A nanobody against a Penicillium death domain-containing protein

The nanobody covers a helix and the neighbouring loops of a death domain-containing protein from Penicillium, a surface that mixes nonpolar side chains with polar and charged ones. All structures and effects on binding described here are computed rather than measured.

Target sequence: MRVIIHQKPPQEDWFAQFPNFKRNPNAKVSDEFQRLGKQRNWRPWGPAWSKYWYGCMDAEYERLIGNRDTSLVTWQQMCAKLGLDANLDSIRKCKKEISRVHVNIVDLIDYWETDQRPRFFKSRRALARNLKTGMRFPLQIAKQNKVIRALLGEAF

Starting nanobody: QVQLVESGGGVVQPGRSLRLSCAASGSTSRIKTMGWYRQAPGKQRELVASISIVKGKTNYADSVKGRFTISRDNSKNTMYLQMNSLKPEDTAVYYCYAIYRLSSDSRYAFGNFYWGQGTQVTVSS

The predicted pose of the binder on its target:
């Protein structure tokens, strides 16, 4: 269950493991990660950066969406988030509708708790061009979750 | 941005009725759908009923059709669930929800789910 009103639910803060770093909860998670990486002198896209990026995205996905890809309500919530019919009565129907949407999953996470929306792309090809120059959600996490797999389409 | 407060839950005998209320406050002008989910112990949360704000179209789970009626008071930003002929299997925490439109362009608008805290309904003799 999630309650998204005016404050984040009480839960783990992945950034808390870094005692000299204070996350700004009003900033995008991806921007806060980049700020942390600069503080720690991690080489961009290097081994440390990539390890912690995986950890950050894994923790944020679990906090926001959860690993309940067998729960119909989780799929219905994703449909609503994406502007699709939230009243579909099966996961198969939800998966079909979600597979038609092209969105950068990092953007979806960054805007999940806000009243702002991520950019939707007209095609899978347009999304792919965006991914070349931006931050990309870790594929290892994507392989483990059917909701994320539906968002990626046939990408893996 | 939106707060949802449920009321009207309680303990009742089978065959009796309850009326649940959900008051919405905050930035309510972008609410496109309201409704109810319920979650019984050990079960997944399931949709019970919904109502489209613009067209008033209702939708019901098969298990409650003919017994439950969802309605909305447009002037009060309040939604109701009239639950008649209650059965023990209706025992659950009932959650009011709203789908909040994120964009003025309704053709392409995202919707966020907003949840209330839940109200317990217990049907037992």
């Amino acid at each position: 269950m999630r309650v998204i009103i005016h404050q984040k639910p009480p839960q783990e803060d992945w950034f808390a493991q870094f005692p000299n770093f204070k996350r700004n909860p009003n900033a995008k998670v991806s921007d806060e990660f980049q700020r942390l990486g600069k503080q720690r002198n991690w080489r961009p896209w290097g081994p440390a950066w990539s390890k912690y990026w995986y950890g950050c995205m894994d923790a944020e996905y679990e906090r926001l969406i959860g690993n309940r890809d067998t729960s119909l309500v989780t799929w219905q919530q994703m449909c609503a988030k994406l502007g699709l019919d939230a009243n579909l009565d099966s996961i198969r129907k939800c998966k079909k509708e979600i597979s038609r949407v092209h969105v950068n999953i990092v953007d979806l996470i960054d805007y999940w708790e806000t009243d702002q929306r991520p950019r939707f792309f007209k095609s899978r090809r347009a999304l792919a061009r965006n991914l070349k120059t931006g931050m990309r959600f870790p594929l290892q996490i994507a392989k483990q979750n059917k909701v994320i797999r539906a968002l990626l389409g046939e990408a893996f | 941005q939106v707060q949802l407060v449920e009321s009207g839950g309680g303990v009742v005998q089978p065959g009796r009725s309850l009326r649940l209320s959900c008051a919405a406050s905050g930035s309510t002008s972008r609410i496109k759908t309201m409704g109810w989910y319920r979650q019984a112990p050990g079960k997944q949360r399931e949709l019970v009923a919904s109502i489209s704000i613009v067209k008033g179209k209702t939708n019901y789970a098969d298990s409650v059709k003919g017994r439950f009626t969802i309605s909305r008071d447009n002037s009060k930003n309040t939604m109701y669930l009239q639950m008649n002929s209650l059965k023990p299997e209706d025992t659950a925490v009932y959650y009011c929800y709203a789908i909040y439109r994120l964009s003025s362009d309704s053709r392409y608008a995202f919707g966020n789910f907003y949840w209330g805290q839940g109200t317990q309904v217990t049907v037992s003799s």

Residues are numbered sequentially along each chain, not by an antibody scheme. At the start, the binder's framework meets target V73, Q76, Q77 and N87, while its CDR3 loop runs past target A80 and K81 to the loop carrying D115 and R117.

The mutant L102F is predicted to be tolerated, with no clear gain, and is not kept. In CDR3, leucine lies against target D115, and the larger ring also reaches K81, Q116 and R117. A hydrogen bond lost between binder Q44 and the target T70 backbone may offset this.

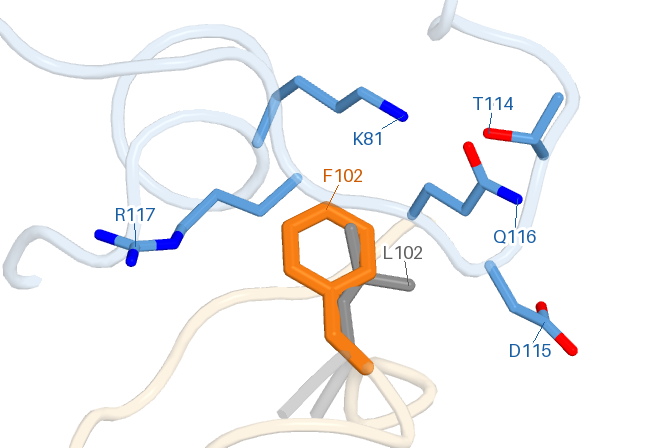
L102F beside target K81, D115, Q116 and R117, with the old side chain gray, the new one orange and target residues blue. Only one of the repeated predictions is pictured each time, with dashes for its possible hydrogen bonds; the text goes by what most predictions agree on, which may be fewer bonds.

K32T+G56S+S104D+F113M ranks worse than the start. Of these positions, only CDR3 F113 has steady contacts beforehand, resting on target Q76, Q77, A80 and A86. Losing its ring is a plausible cause, but the mutant has no reliable pose to confirm it.

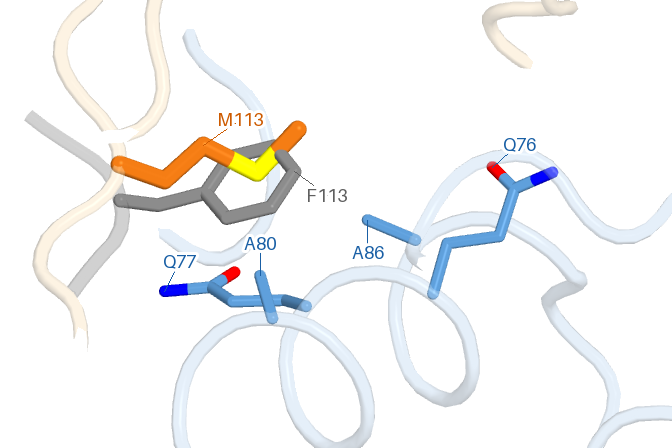
F113M beside target Q76, Q77, A80 and A86.

I99L+L102I+A109Y+F110W, all in CDR3, is predicted to diminish binding. The substitutions reshape the side chains on target A80 and D115, and enlarge those near G83 and on the patch around R117, P118 and F120. Crowding is possible, though the new pose is uncertain and no single substitution can be blamed.

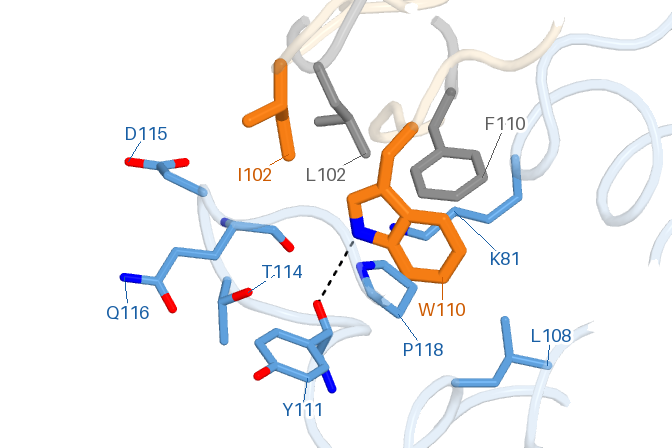
F110W and L102I beside target K81, Y111, D115 and P118.

Y97V+L102M+N112Q+F113Y is expected to be a weaker binder. Among these CDR3 changes, N112Q lengthens the side chain that hydrogen-bonds to target K81, and F113Y adds a hydroxyl to the ring on target A80 and A86. Either might spoil the fit, but the complex is not modelled with confidence.

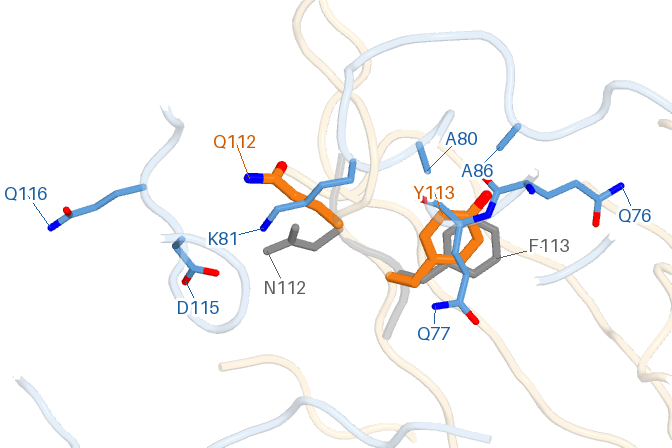
N112Q and F113Y laid onto the earlier pose, near target Q77, A80, K81 and A86.

N59L, in CDR2, is predicted to be harmful. The asparagine only grazes target N87, and the mutant cannot be placed reliably. So slight a contact does not explain the loss.

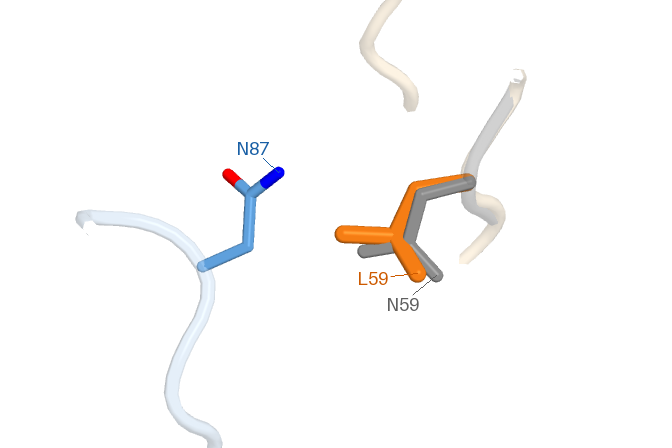
N59L laid onto the earlier pose, near target N87.

A109N ranks better and becomes the best design so far. This CDR3 alanine hardly reaches target G83, whereas asparagine settles against it. Glycine leaves its backbone exposed, which probably suits a somewhat longer, polar neighbour.

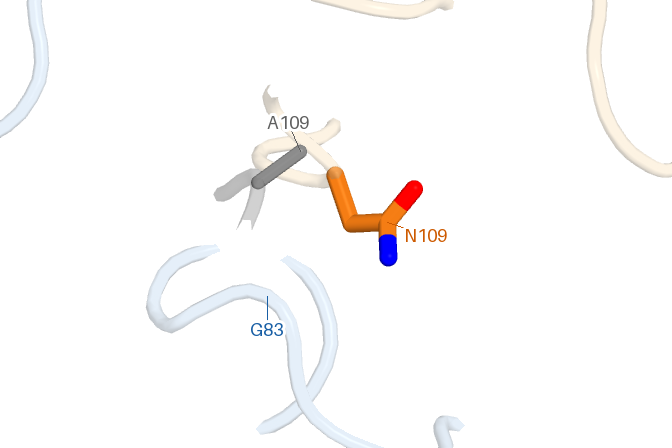
A109N beside target G83.

S50V+Y108N+F110D+N112R, made with A109N in place, is predicted to be very damaging. It removes the CDR2 hydroxyl that bonds to target N87, puts a charge where a ring lies on target L82 and F120, and sets arginine by the positive target K81. Any of these could hurt, and no dependable pose emerges to separate them.

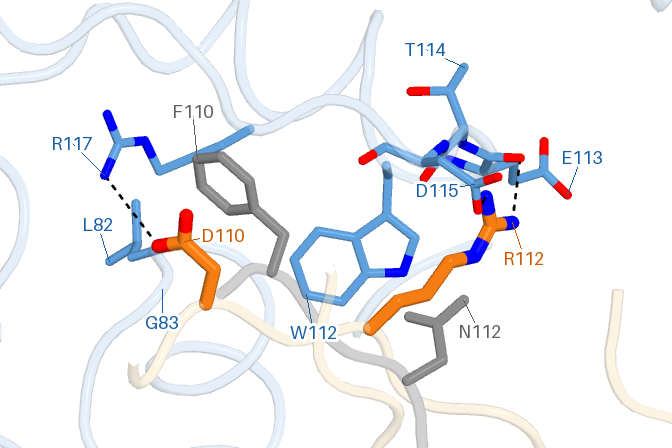
F110D and N112R beside target L82, G83, W112 and R117.

N112D is predicted to boost binding and joins A109N in the best design so far. The hydrogen bond from this CDR3 position to target K81 becomes a salt bridge, and the aspartate also touches target W112. The pose shifts, so that binder L102 leaves target K81 and D115 for W112, while binder S104 gains hydrogen bonds to target D115. Pairing the lysine's charge without adding bulk is the likely benefit.

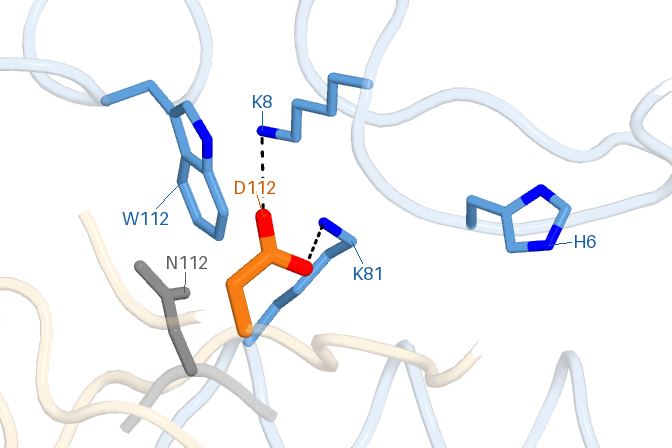
N112D beside target H6, K8, K81 and W112.

L102R ranks far worse than this double mutant. It replaces the leucine resting on target W112 with a long, charged side chain, and no trustworthy pose results. The loop, as it stands, may depend on leucine's fit to hold its position.

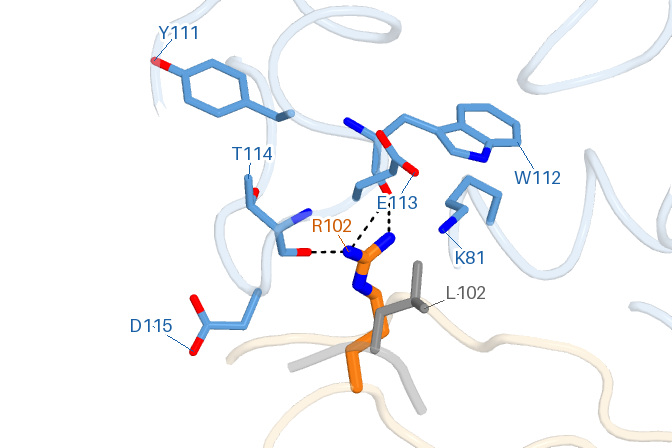
L102R beside target K81, Y111, W112 and D115.

F110Q is expected to weaken binding greatly. Glutamine stays on target K81 and L82 and adds G83, but gives up the ring's contacts with R117, P118 and F120. The binder shifts, parting its L102 from target W112 and its S104 from target D115. The proline and phenylalanine of this patch seem to need a nonpolar partner.

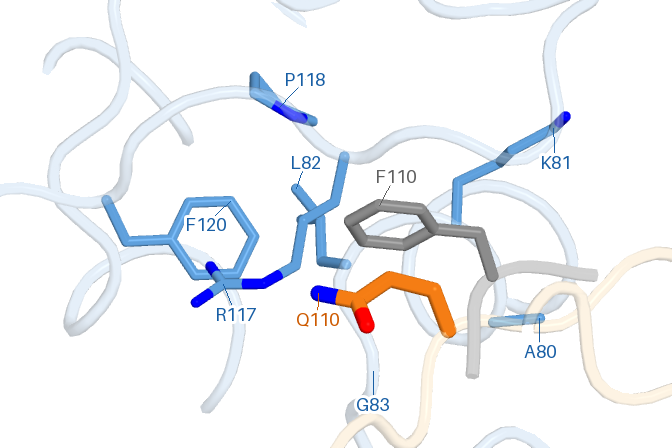
F110Q beside target K81, L82, R117, P118 and F120.

F113M on its own is predicted to be damaging. Methionine keeps target Q76 and Q77 but trades A80 and A86 for V73, and in the shifted pose binder L47 and N59 leave target N87. A flexible chain apparently seats the binder on this helix less well than the flat ring does.

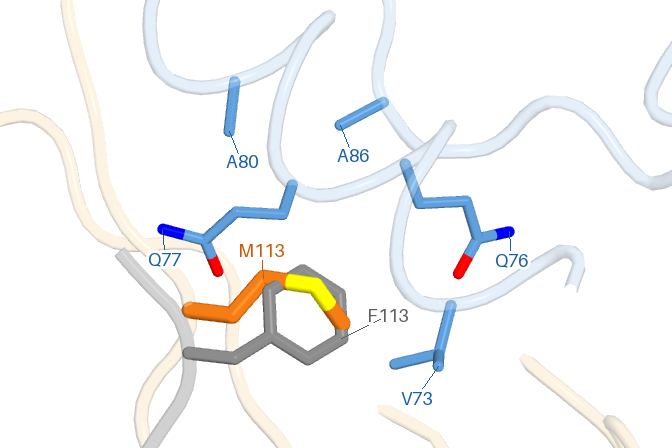
F113M beside target V73, Q76, Q77, A80 and A86.

I99L+L102F+G111R+Y114K ranks far worse. Beforehand, the backbone of binder G111 hydrogen-bonds to that of target A80 and K81, and binder Y114 leans on target Q7. A large side chain at 111 could obstruct that close approach, although with several CDR3 changes and an unresolved pose the cause stays open.

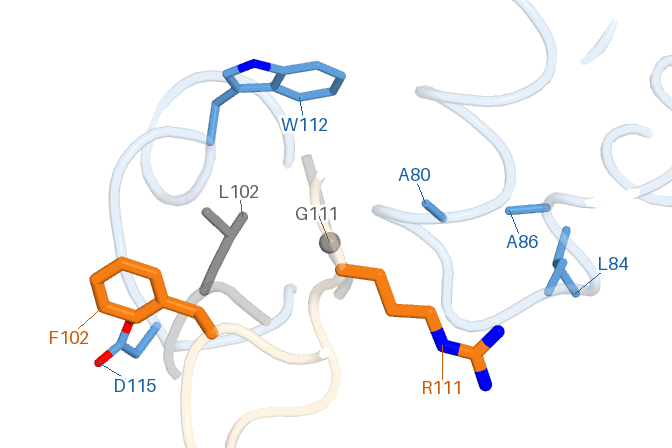
G111R and L102F beside target A80, A86, W112 and D115.

L102V is predicted to diminish binding sharply. The shorter, branched valine touches target D115 instead of W112. As the pose moves, binder S104 loses its hydrogen bonds to target D115 and binder N59 leaves target N87, suggesting that position 102 helps set how the whole binder sits.

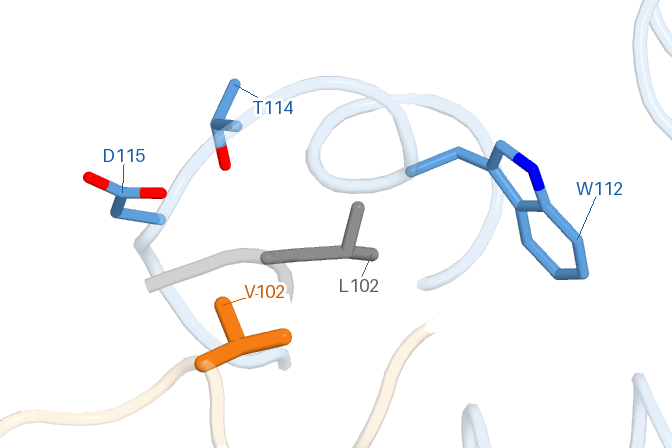
L102V beside target W112, T114 and D115.

With F113N, the design is expected to be a much weaker binder. A small polar amide probably cannot cover the surface that phenylalanine spans across target Q76, Q77, A80 and A86, though the new contacts cannot be assigned with confidence.

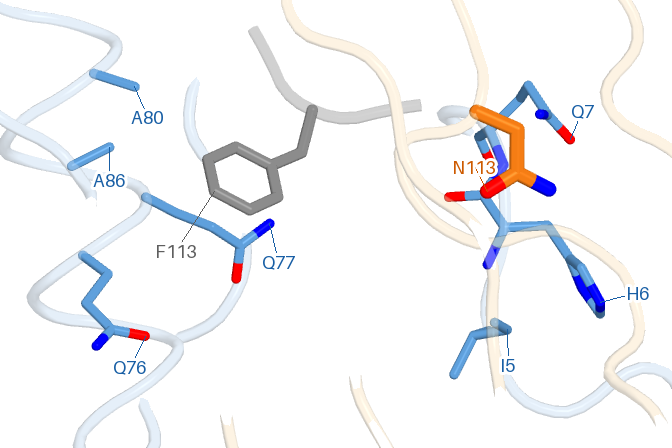
F113N laid onto the earlier pose, near target Q76, Q77, A80 and A86.

Y114H, at the end of CDR3, is predicted to be very harmful. Tyrosine lies against target Q7, and the smaller histidine yields no convincing pose. That contact alone hardly accounts for so large a drop.

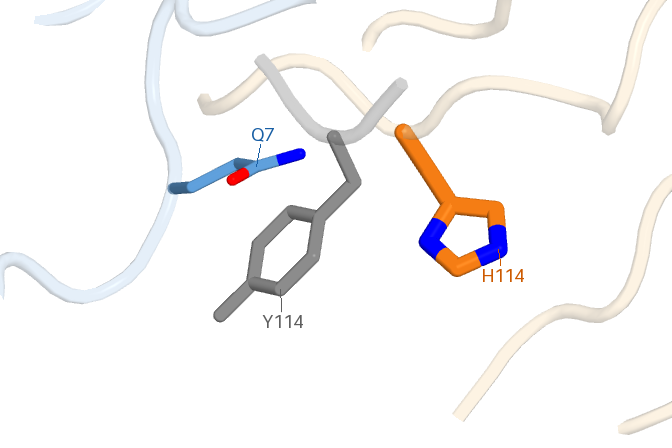
Y114H beside target Q7.

Y100V+L102R+Y108G+F110M ranks far better and is carried forward. Where leucine rested on target W112, binder R102 hydrogen-bonds to the backbone of target Y111, W112, T114 and Q116 and lies against D115, despite the like charge of target K81 nearby. Binder M110 keeps the contacts with target R117, P118 and F120, and the backbones of binder S103 and S104 bond to target D115. Binder G108 retains little of tyrosine's contact with target R117, and position 100 has no steady contact before or after.

Since L102R alone ranks far worse, the accompanying substitutions probably give CDR3 the room or flexibility to bring arginine to the target's backbone carbonyls. No mutant isolates which of them matters.

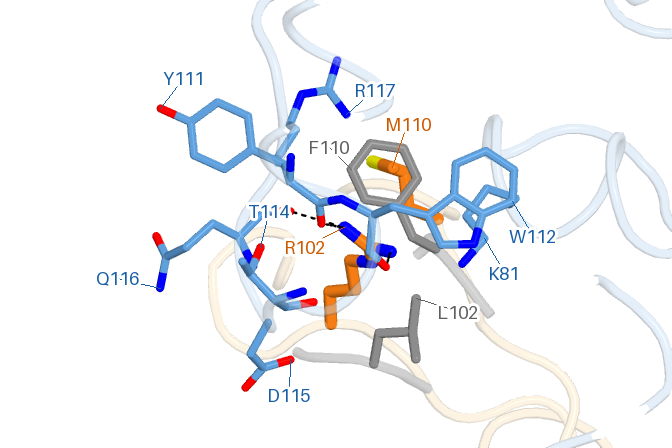
F110M and L102R beside target K81, Y111, W112, T114, D115, Q116 and R117.

The best design overall is Y100V+L102R+Y108G+A109N+F110M+N112D. It ranks far better than the start, and its confidently predicted interface also includes salt bridges from binder R30 to target D115 and from binder D105 to target R117.

Final nanobody: QVQLVESGGGVVQPGRSLRLSCAASGSTSRIKTMGWYRQAPGKQRELVASISIVKGKTNYADSVKGRFTISRDNSKNTMYLQMNSLKPEDTAVYYCYAIVRRSSDSRGNMGDFYWGQGTQVTVSS

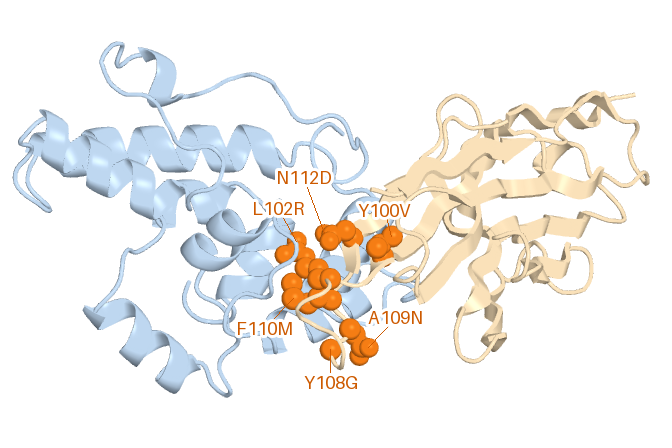
The whole final complex, with the target pale blue, the binder pale orange and side chains that differ from the start as orange spheres.

The predictions favor a binder whose CDR3 holds both the target helix and the loop around target D115. On the helix, they favor phenylalanine at binder 113 over target Q77 and A80, aspartate at 112 opposite target K81, and an undisturbed backbone pairing at binder G111. Binder 110 suits a nonpolar side chain, phenylalanine or methionine, that reaches target P118 and F120, and binder 109 suits asparagine against target G83. At binder 102, arginine bonded to the target backbone is favored only together with the changes at 100, 108 and 110, and otherwise leucine is the safer choice. The predictions argue against polar side chains at 110, replacing the ring at 113, and valine at 102, and they favor keeping binder N59 and Y114 despite their modest contacts.